# Designing a minibinder against phosphoglycolate phosphatase

The target is a phosphoglycolate phosphatase from Hyphomicrobiales. The site combines loops and helices, offering nonpolar side chains, exposed backbone and several acidic residues.

Target sequence: MARPAVLLDLDGTLTDPYPGITGSIAYAFETLGRPRPEEAALRAMIGPPLEAAFQAMLDGDPLLAKEALRLYRERYAPIGLYENLVFPGIPEALAALKAAGLTLTTASSKPRPYVETILAHFGLIDFFDAVHGSEFDGTRVDKAEVIAHVLAQQGIDPAAAVMIGDRMHDVAGARANGLPVIGVAWGYGSEAEFAAEPPDVMIAAVAELPPTVFRLLGLGVAA

Starting binder, 63 residues: MSEIYPKDLTDEQMQAQVDALVEYRRRNPNPDDFVAMFEDQLKMLSEEDQRRFIRALLERLLQ

Binder helix 1 lies along target Y82 to L85 and reaches Y18, while helix 2 covers target L85 to P88. All structures and binding outcomes here come from computational prediction, and none is measured.

## Round 1: M44->T

Binder M44, in helix 2, rests against target V86, P91 and F122. What does a short, polar threonine do here?

Prediction: The modelled interaction gets much weaker. T44 has no stable target contact, although binder Q17 gains contacts with target N84 and F122. This design probably depends on methionine's reach into the nonpolar patch.

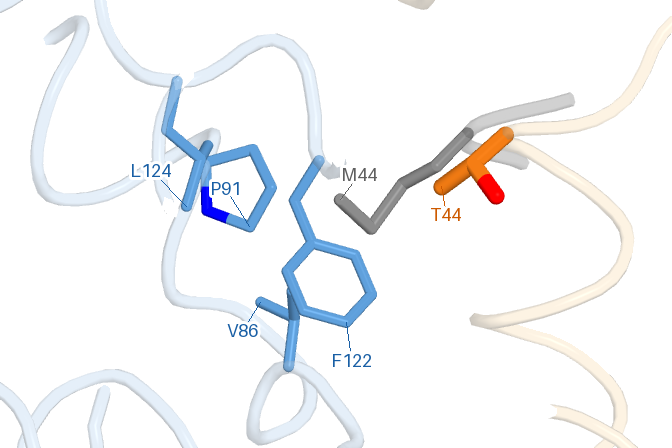
Binder M44->T beside target V86, P91 and F122, with the old side chain gray, the new one orange and target residues blue. The close-ups each come from a single predicted structure, whose polar contacts are dashed; the text counts only contacts that most of the models share.

## Round 2: A16->E

Binder A16, in helix 1, sits against target Y82 and E83. How does glutamate fare in its place?

Prediction: It comes out far behind in the prediction. E16 also reaches target I79, but binder L21 loses target L85. A larger, acidic side chain beside target E83 may disturb how the helix sits.

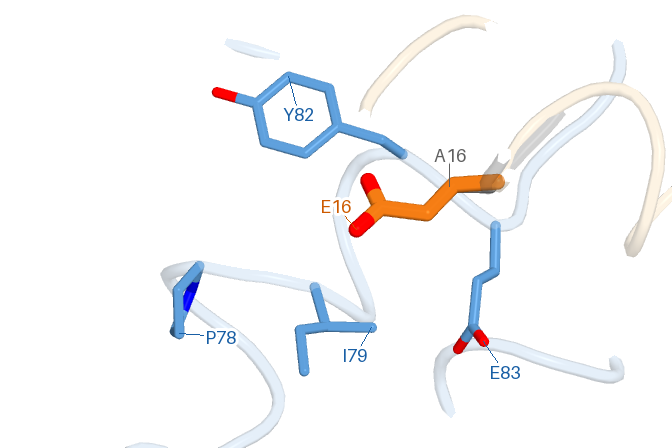
Binder A16->E with target I79, Y82 and E83.

## Round 3: M44->V

Valine is nonpolar like methionine, but short and branched. Can it take over from binder M44 against target V86, P91 and F122?

Prediction: The variant underperforms badly in silico. V44 only grazes target F122, suggesting that nonpolar character alone cannot replace the lost length in this setting.

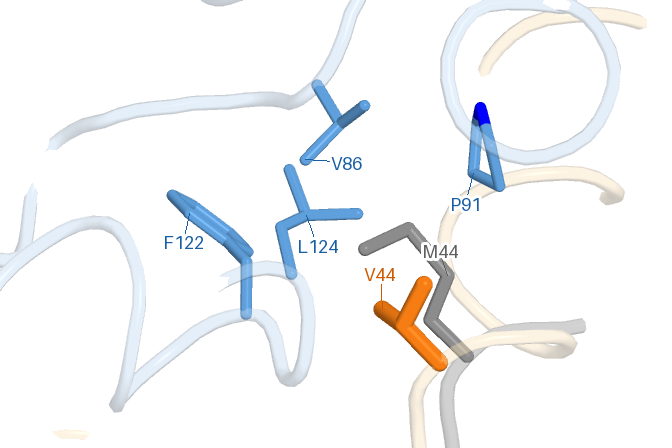
Binder M44->V with target V86, P91 and F122.

## Round 4: Q41->N

Binder Q41, in helix 2, touches target L85 and hydrogen-bonds to the backbone of target V86. What follows from shortening this amide by one carbon?

Prediction: Predicted binding is improved, and this becomes the best design so far. N41 keeps both interactions, while binder A36 now meets target P88. The shorter side chain may let helix 2 settle closer.

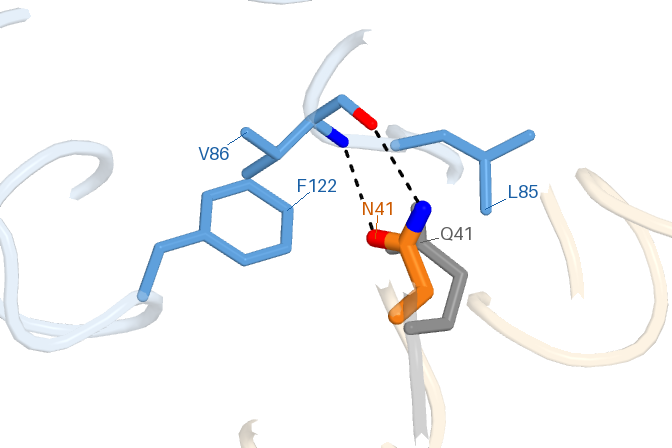
Binder Q41->N with target L85, V86 and F122.

## Round 5: A16->D

With N41 in place, binder A16 still lies against target Y82 and E83. How does the shorter acid, aspartate, behave here?

Prediction: The modelled interaction gets weaker. The binder's new aspartate keeps those neighbours but brings negative charge close to target E83, and binder E23 loses target Y18. Both acids suggest that this spot prefers something small and neutral.

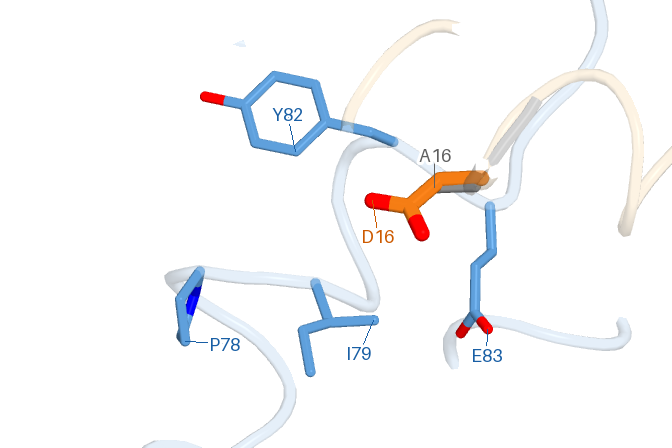
Binder A16->D with target Y82 and E83.

## Round 6: M1->I + A20->H + M44->E

In the best design so far, the binder's terminal M1 touches target A95 and F127, and A20 in helix 1 nestles against target E83, N84 and L85. Binder M44 meets target V86, P91, F122 and L124. What happens when they become isoleucine, histidine and glutamate?

Prediction: The design falls far behind in the prediction, with no reliable placement on the target. Histidine may crowd its neighbours, and glutamate may suit a nonpolar patch poorly, but the effects cannot be separated.

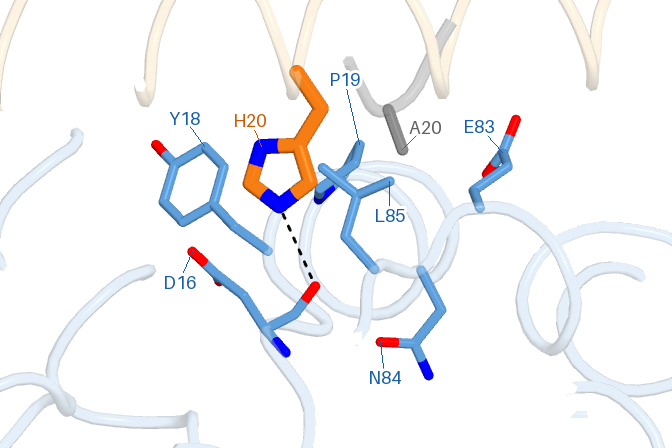
Binder A20->H with target E83, N84 and L85.

## Round 7: M1->L + R27->K + M37->F

Binder M1 touches target A95 and F127. Binder R27, in helix 1, forms a salt bridge with target D16, leans on Y18 and hydrogen-bonds to Y188. Binder M37, in helix 2, covers target L85, F87 and P88. What do substitutions that preserve charge or nonpolar character achieve?

Prediction: Predicted binding is greatly reduced. F37 keeps the same partners, but L1 has no lasting contact. K27 retains target Y18 and pairs with target E39, giving up D16 and Y188. Binder E23 also loses target Y18 and P19. Lysine may be unable to reproduce arginine's bonding, though no change is isolated.

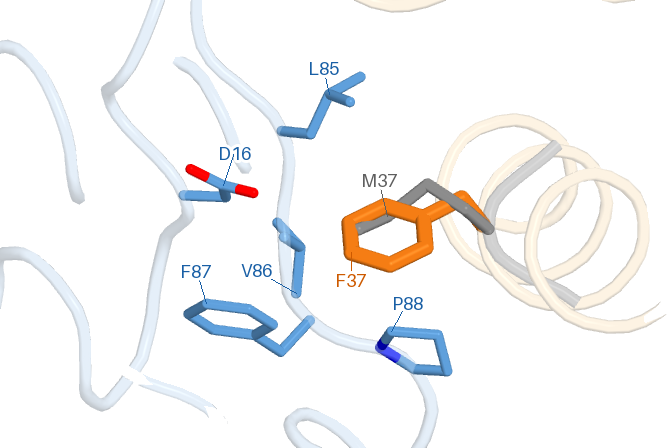
Binder M37->F with target L85, F87 and P88.

## Round 8: M1->F + A20->S + E23->F

Binder M1 contacts target A95 and F127, binder A20 faces target E83 to L85, and binder E23, in helix 1, lies on target Y18 and P19. How do added aromatic rings and a hydroxyl play out?

Prediction: In silico, this combination underperforms by a wide margin. S20 hydrogen-bonds to the backbone of target N84, F23 keeps glutamate's partners, and F1 finds no consistent contact. Losing the terminal packing may matter, but the contacts do not identify a cause.

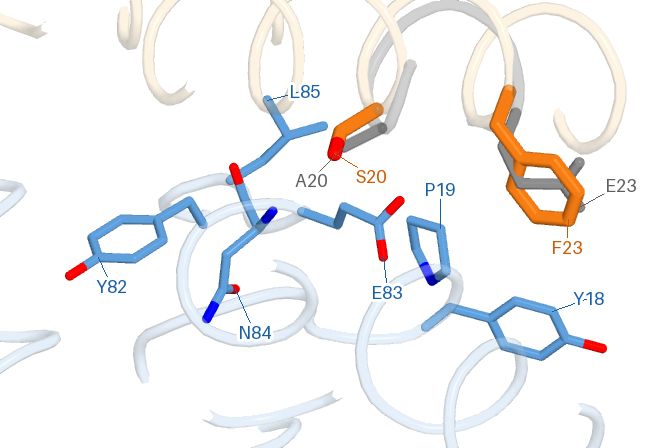
Binder A20->S + E23->F with target Y18, P19, E83, N84 and L85.

## Round 9: R27->T

Binder R27 engages target D16, Y18 and Y188. What comes of exchanging it alone for a small, neutral residue?

Prediction: The modelled interaction gets weaker. T27 makes no persistent target contact. Arginine's length and its charged, hydrogen-bonding tip probably help hold this end of helix 1.

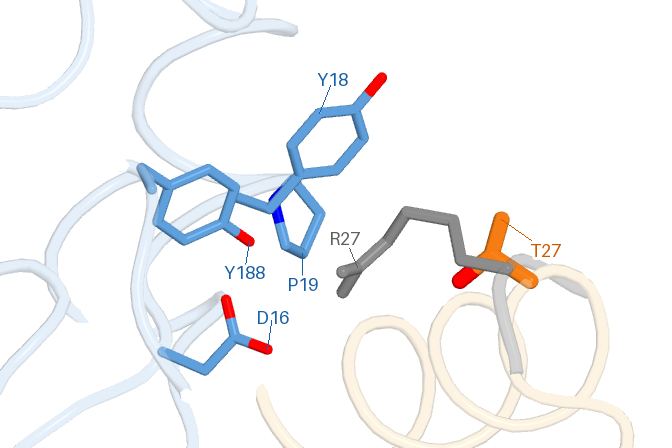
Binder R27->T with target D16, Y18 and Y188.

## Round 10: I4->P + D40->A + M44->T

Binder I4, in the opening loop, has no regular target partner. Binder D40, in helix 2, touches target P88, hydrogen-bonds to the backbone of G89 and sits near acidic E92. Binder M44 covers target V86, P91, F122 and L124. Where does this combination land?

Prediction: It comes out ahead in the prediction and becomes the best design so far, carrying all three changes forward with N41. P4 has no stable target contact, A40 keeps target P88, and T44 touches target F122. Binder Q13 gains a hydrogen bond to target Y82 and binder N41 packs against target V86, while binder K43 loses its salt bridge to target E92.

Removing charge repulsion may help, and smaller side chains may let helix 2 reseat, but no change earns individual credit. Compare round 1: the effect of T44 appears to depend on the rest of the binder.

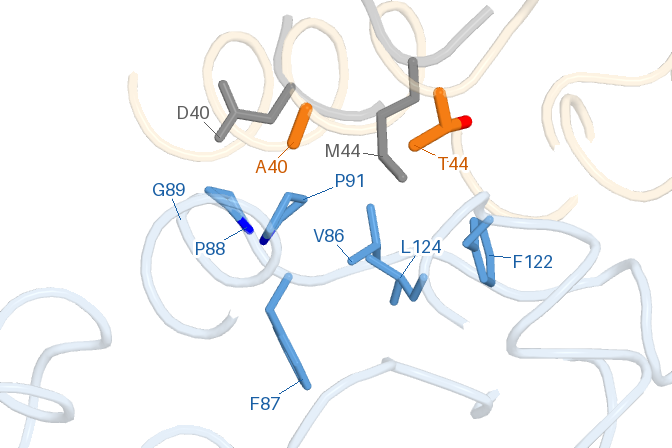
Binder M44->T + D40->A with target V86, P88, G89, P91 and F122.

## Round 11: L9->I + A40->I + T44->V

Binder L9, in the opening loop, touches target H121, while binder A40 and T44 meet target P88 and F122, respectively. What is the effect of branched, nonpolar replacements?

Prediction: Predicted binding is reduced. I9 and V44 keep the same partners, and I40 adds target V86 and P91, but binder Q17 loses its hydrogen bond to the backbone of target N84. Extra bulk may shift the binder, though the responsible change is uncertain.

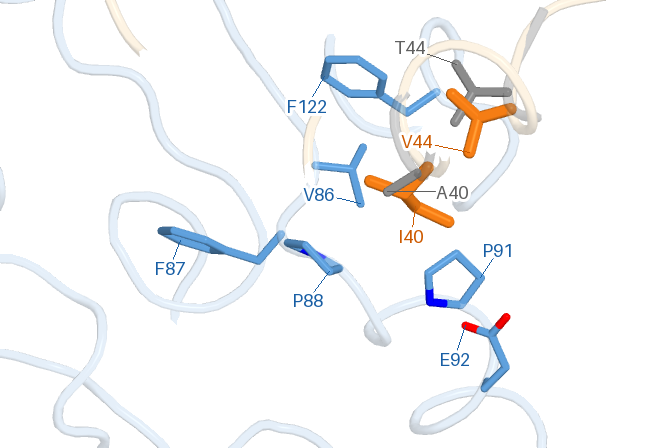
Binder A40->I + T44->V with target V86, P88, P91 and F122.

## Round 12: E12->Q

Binder E12, in helix 1, makes no sustained target contact. Does neutralizing it matter?

Prediction: Predicted binding is essentially unchanged, so E12 stays. Q12 merely brushes target P78 and I79, consistent with a position at the rim.

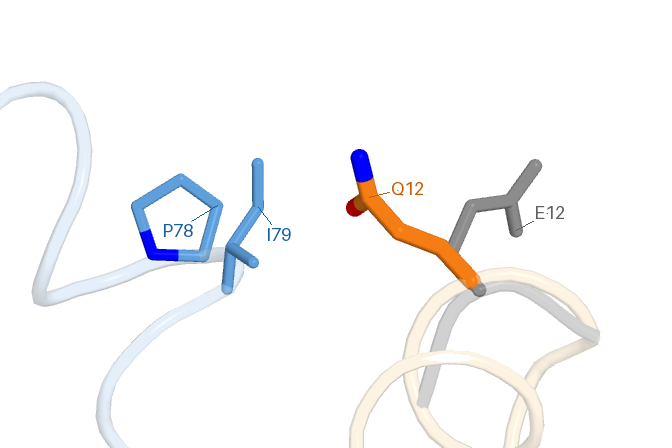
Binder E12->Q with target P78 and I79.

## Round 13: Q17->N

Binder Q17, in helix 1, hydrogen-bonds to target H121 and the backbone of N84, and its own backbone bonds to that of target Y82. What does a shorter amide do here?

Prediction: The variant performs about equally in silico, and Q17 stays. N17 keeps the bonds to the target backbone but loses H121, while binder L9 gains target Y82. The H121 bond may be dispensable, or the new packing may compensate.

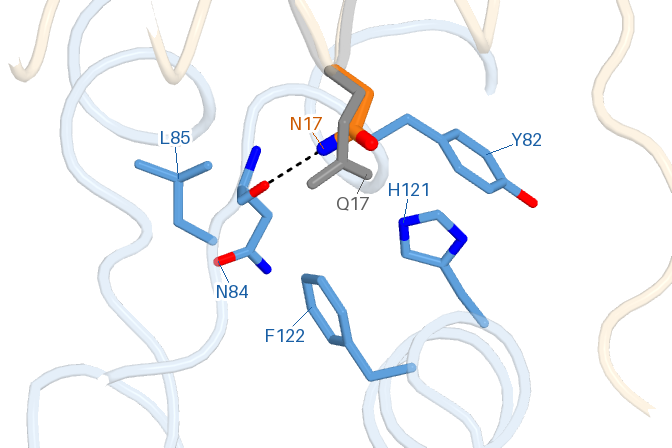
Binder Q17->N with target Y82, N84 and H121.

## Round 14: E23->D

Binder E23 now rests on target P19. How does shortening this acid affect the design?

Prediction: The modelled interaction holds roughly level, and E23 is retained. D23 still touches target P19, so this contact apparently tolerates either length.

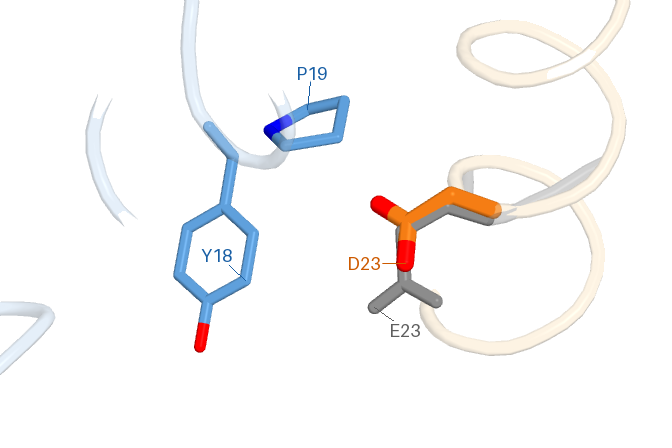
Binder E23->D with target Y18 and P19.

## Round 15: E12->Q + Q13->E + S46->T

Binder E12 and loop residue S46 lack stable target contacts, while binder Q13, in helix 1, both touches and hydrogen-bonds to target Y82. What follows from moving the charge along one position and enlarging the serine?

Prediction: The design comes out about even in the prediction, and none of these changes is kept. Q12 skims target P78 and I79, and T46 has no steady partner. E13 still touches target Y82 without the hydrogen bond, and binder Q17 loses its bond to target N84. Neither bond seems essential in this combination.

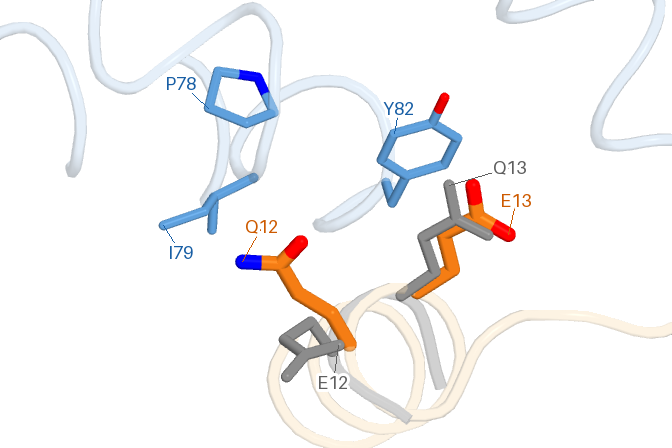
Binder Q13->E + E12->Q with target P78, I79 and Y82.

## What this target wants from a binder

The best design overall comes from round 10 and carries I4->P + D40->A + Q41->N + M44->T. It far outperforms the start in silico, with a confidently predicted interface.

Final binder: MSEPYPKDLTDEQMQAQVDALVEYRRRNPNPDDFVAMFEANLKTLSEEDQRRFIRALLERLLQ

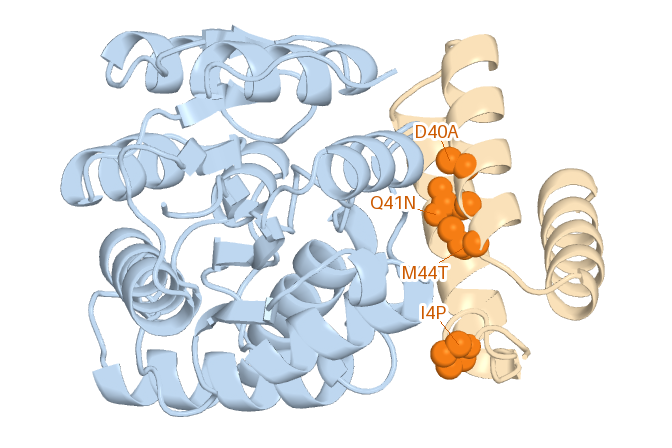
The final complex, with the target pale blue, the binder pale orange and side chains that differ from the start as orange spheres.

The predictions favor nonpolar cover over target L85 to P88, supplied by binder L21, Y24, A36 and M37, with the short amide of binder N41 bonding to the backbone of target V86. In helix 1, they favor small, neutral A16 and a long, positive R27 reaching target D16, Y18 and Y188. Binder A20 also stays small, although its replacements appear only in combinations. An amide of either length suits binder position 17, while positions 12 and 23 tolerate conservative changes.

Binder A40 and T44 are favored as part of a set with P4, on the N41 background. The modelled results argue against acids at binder position 16, replacing R27, or shortening M44 alone in the starting design. They also caution against equating extra contacts with a better fit.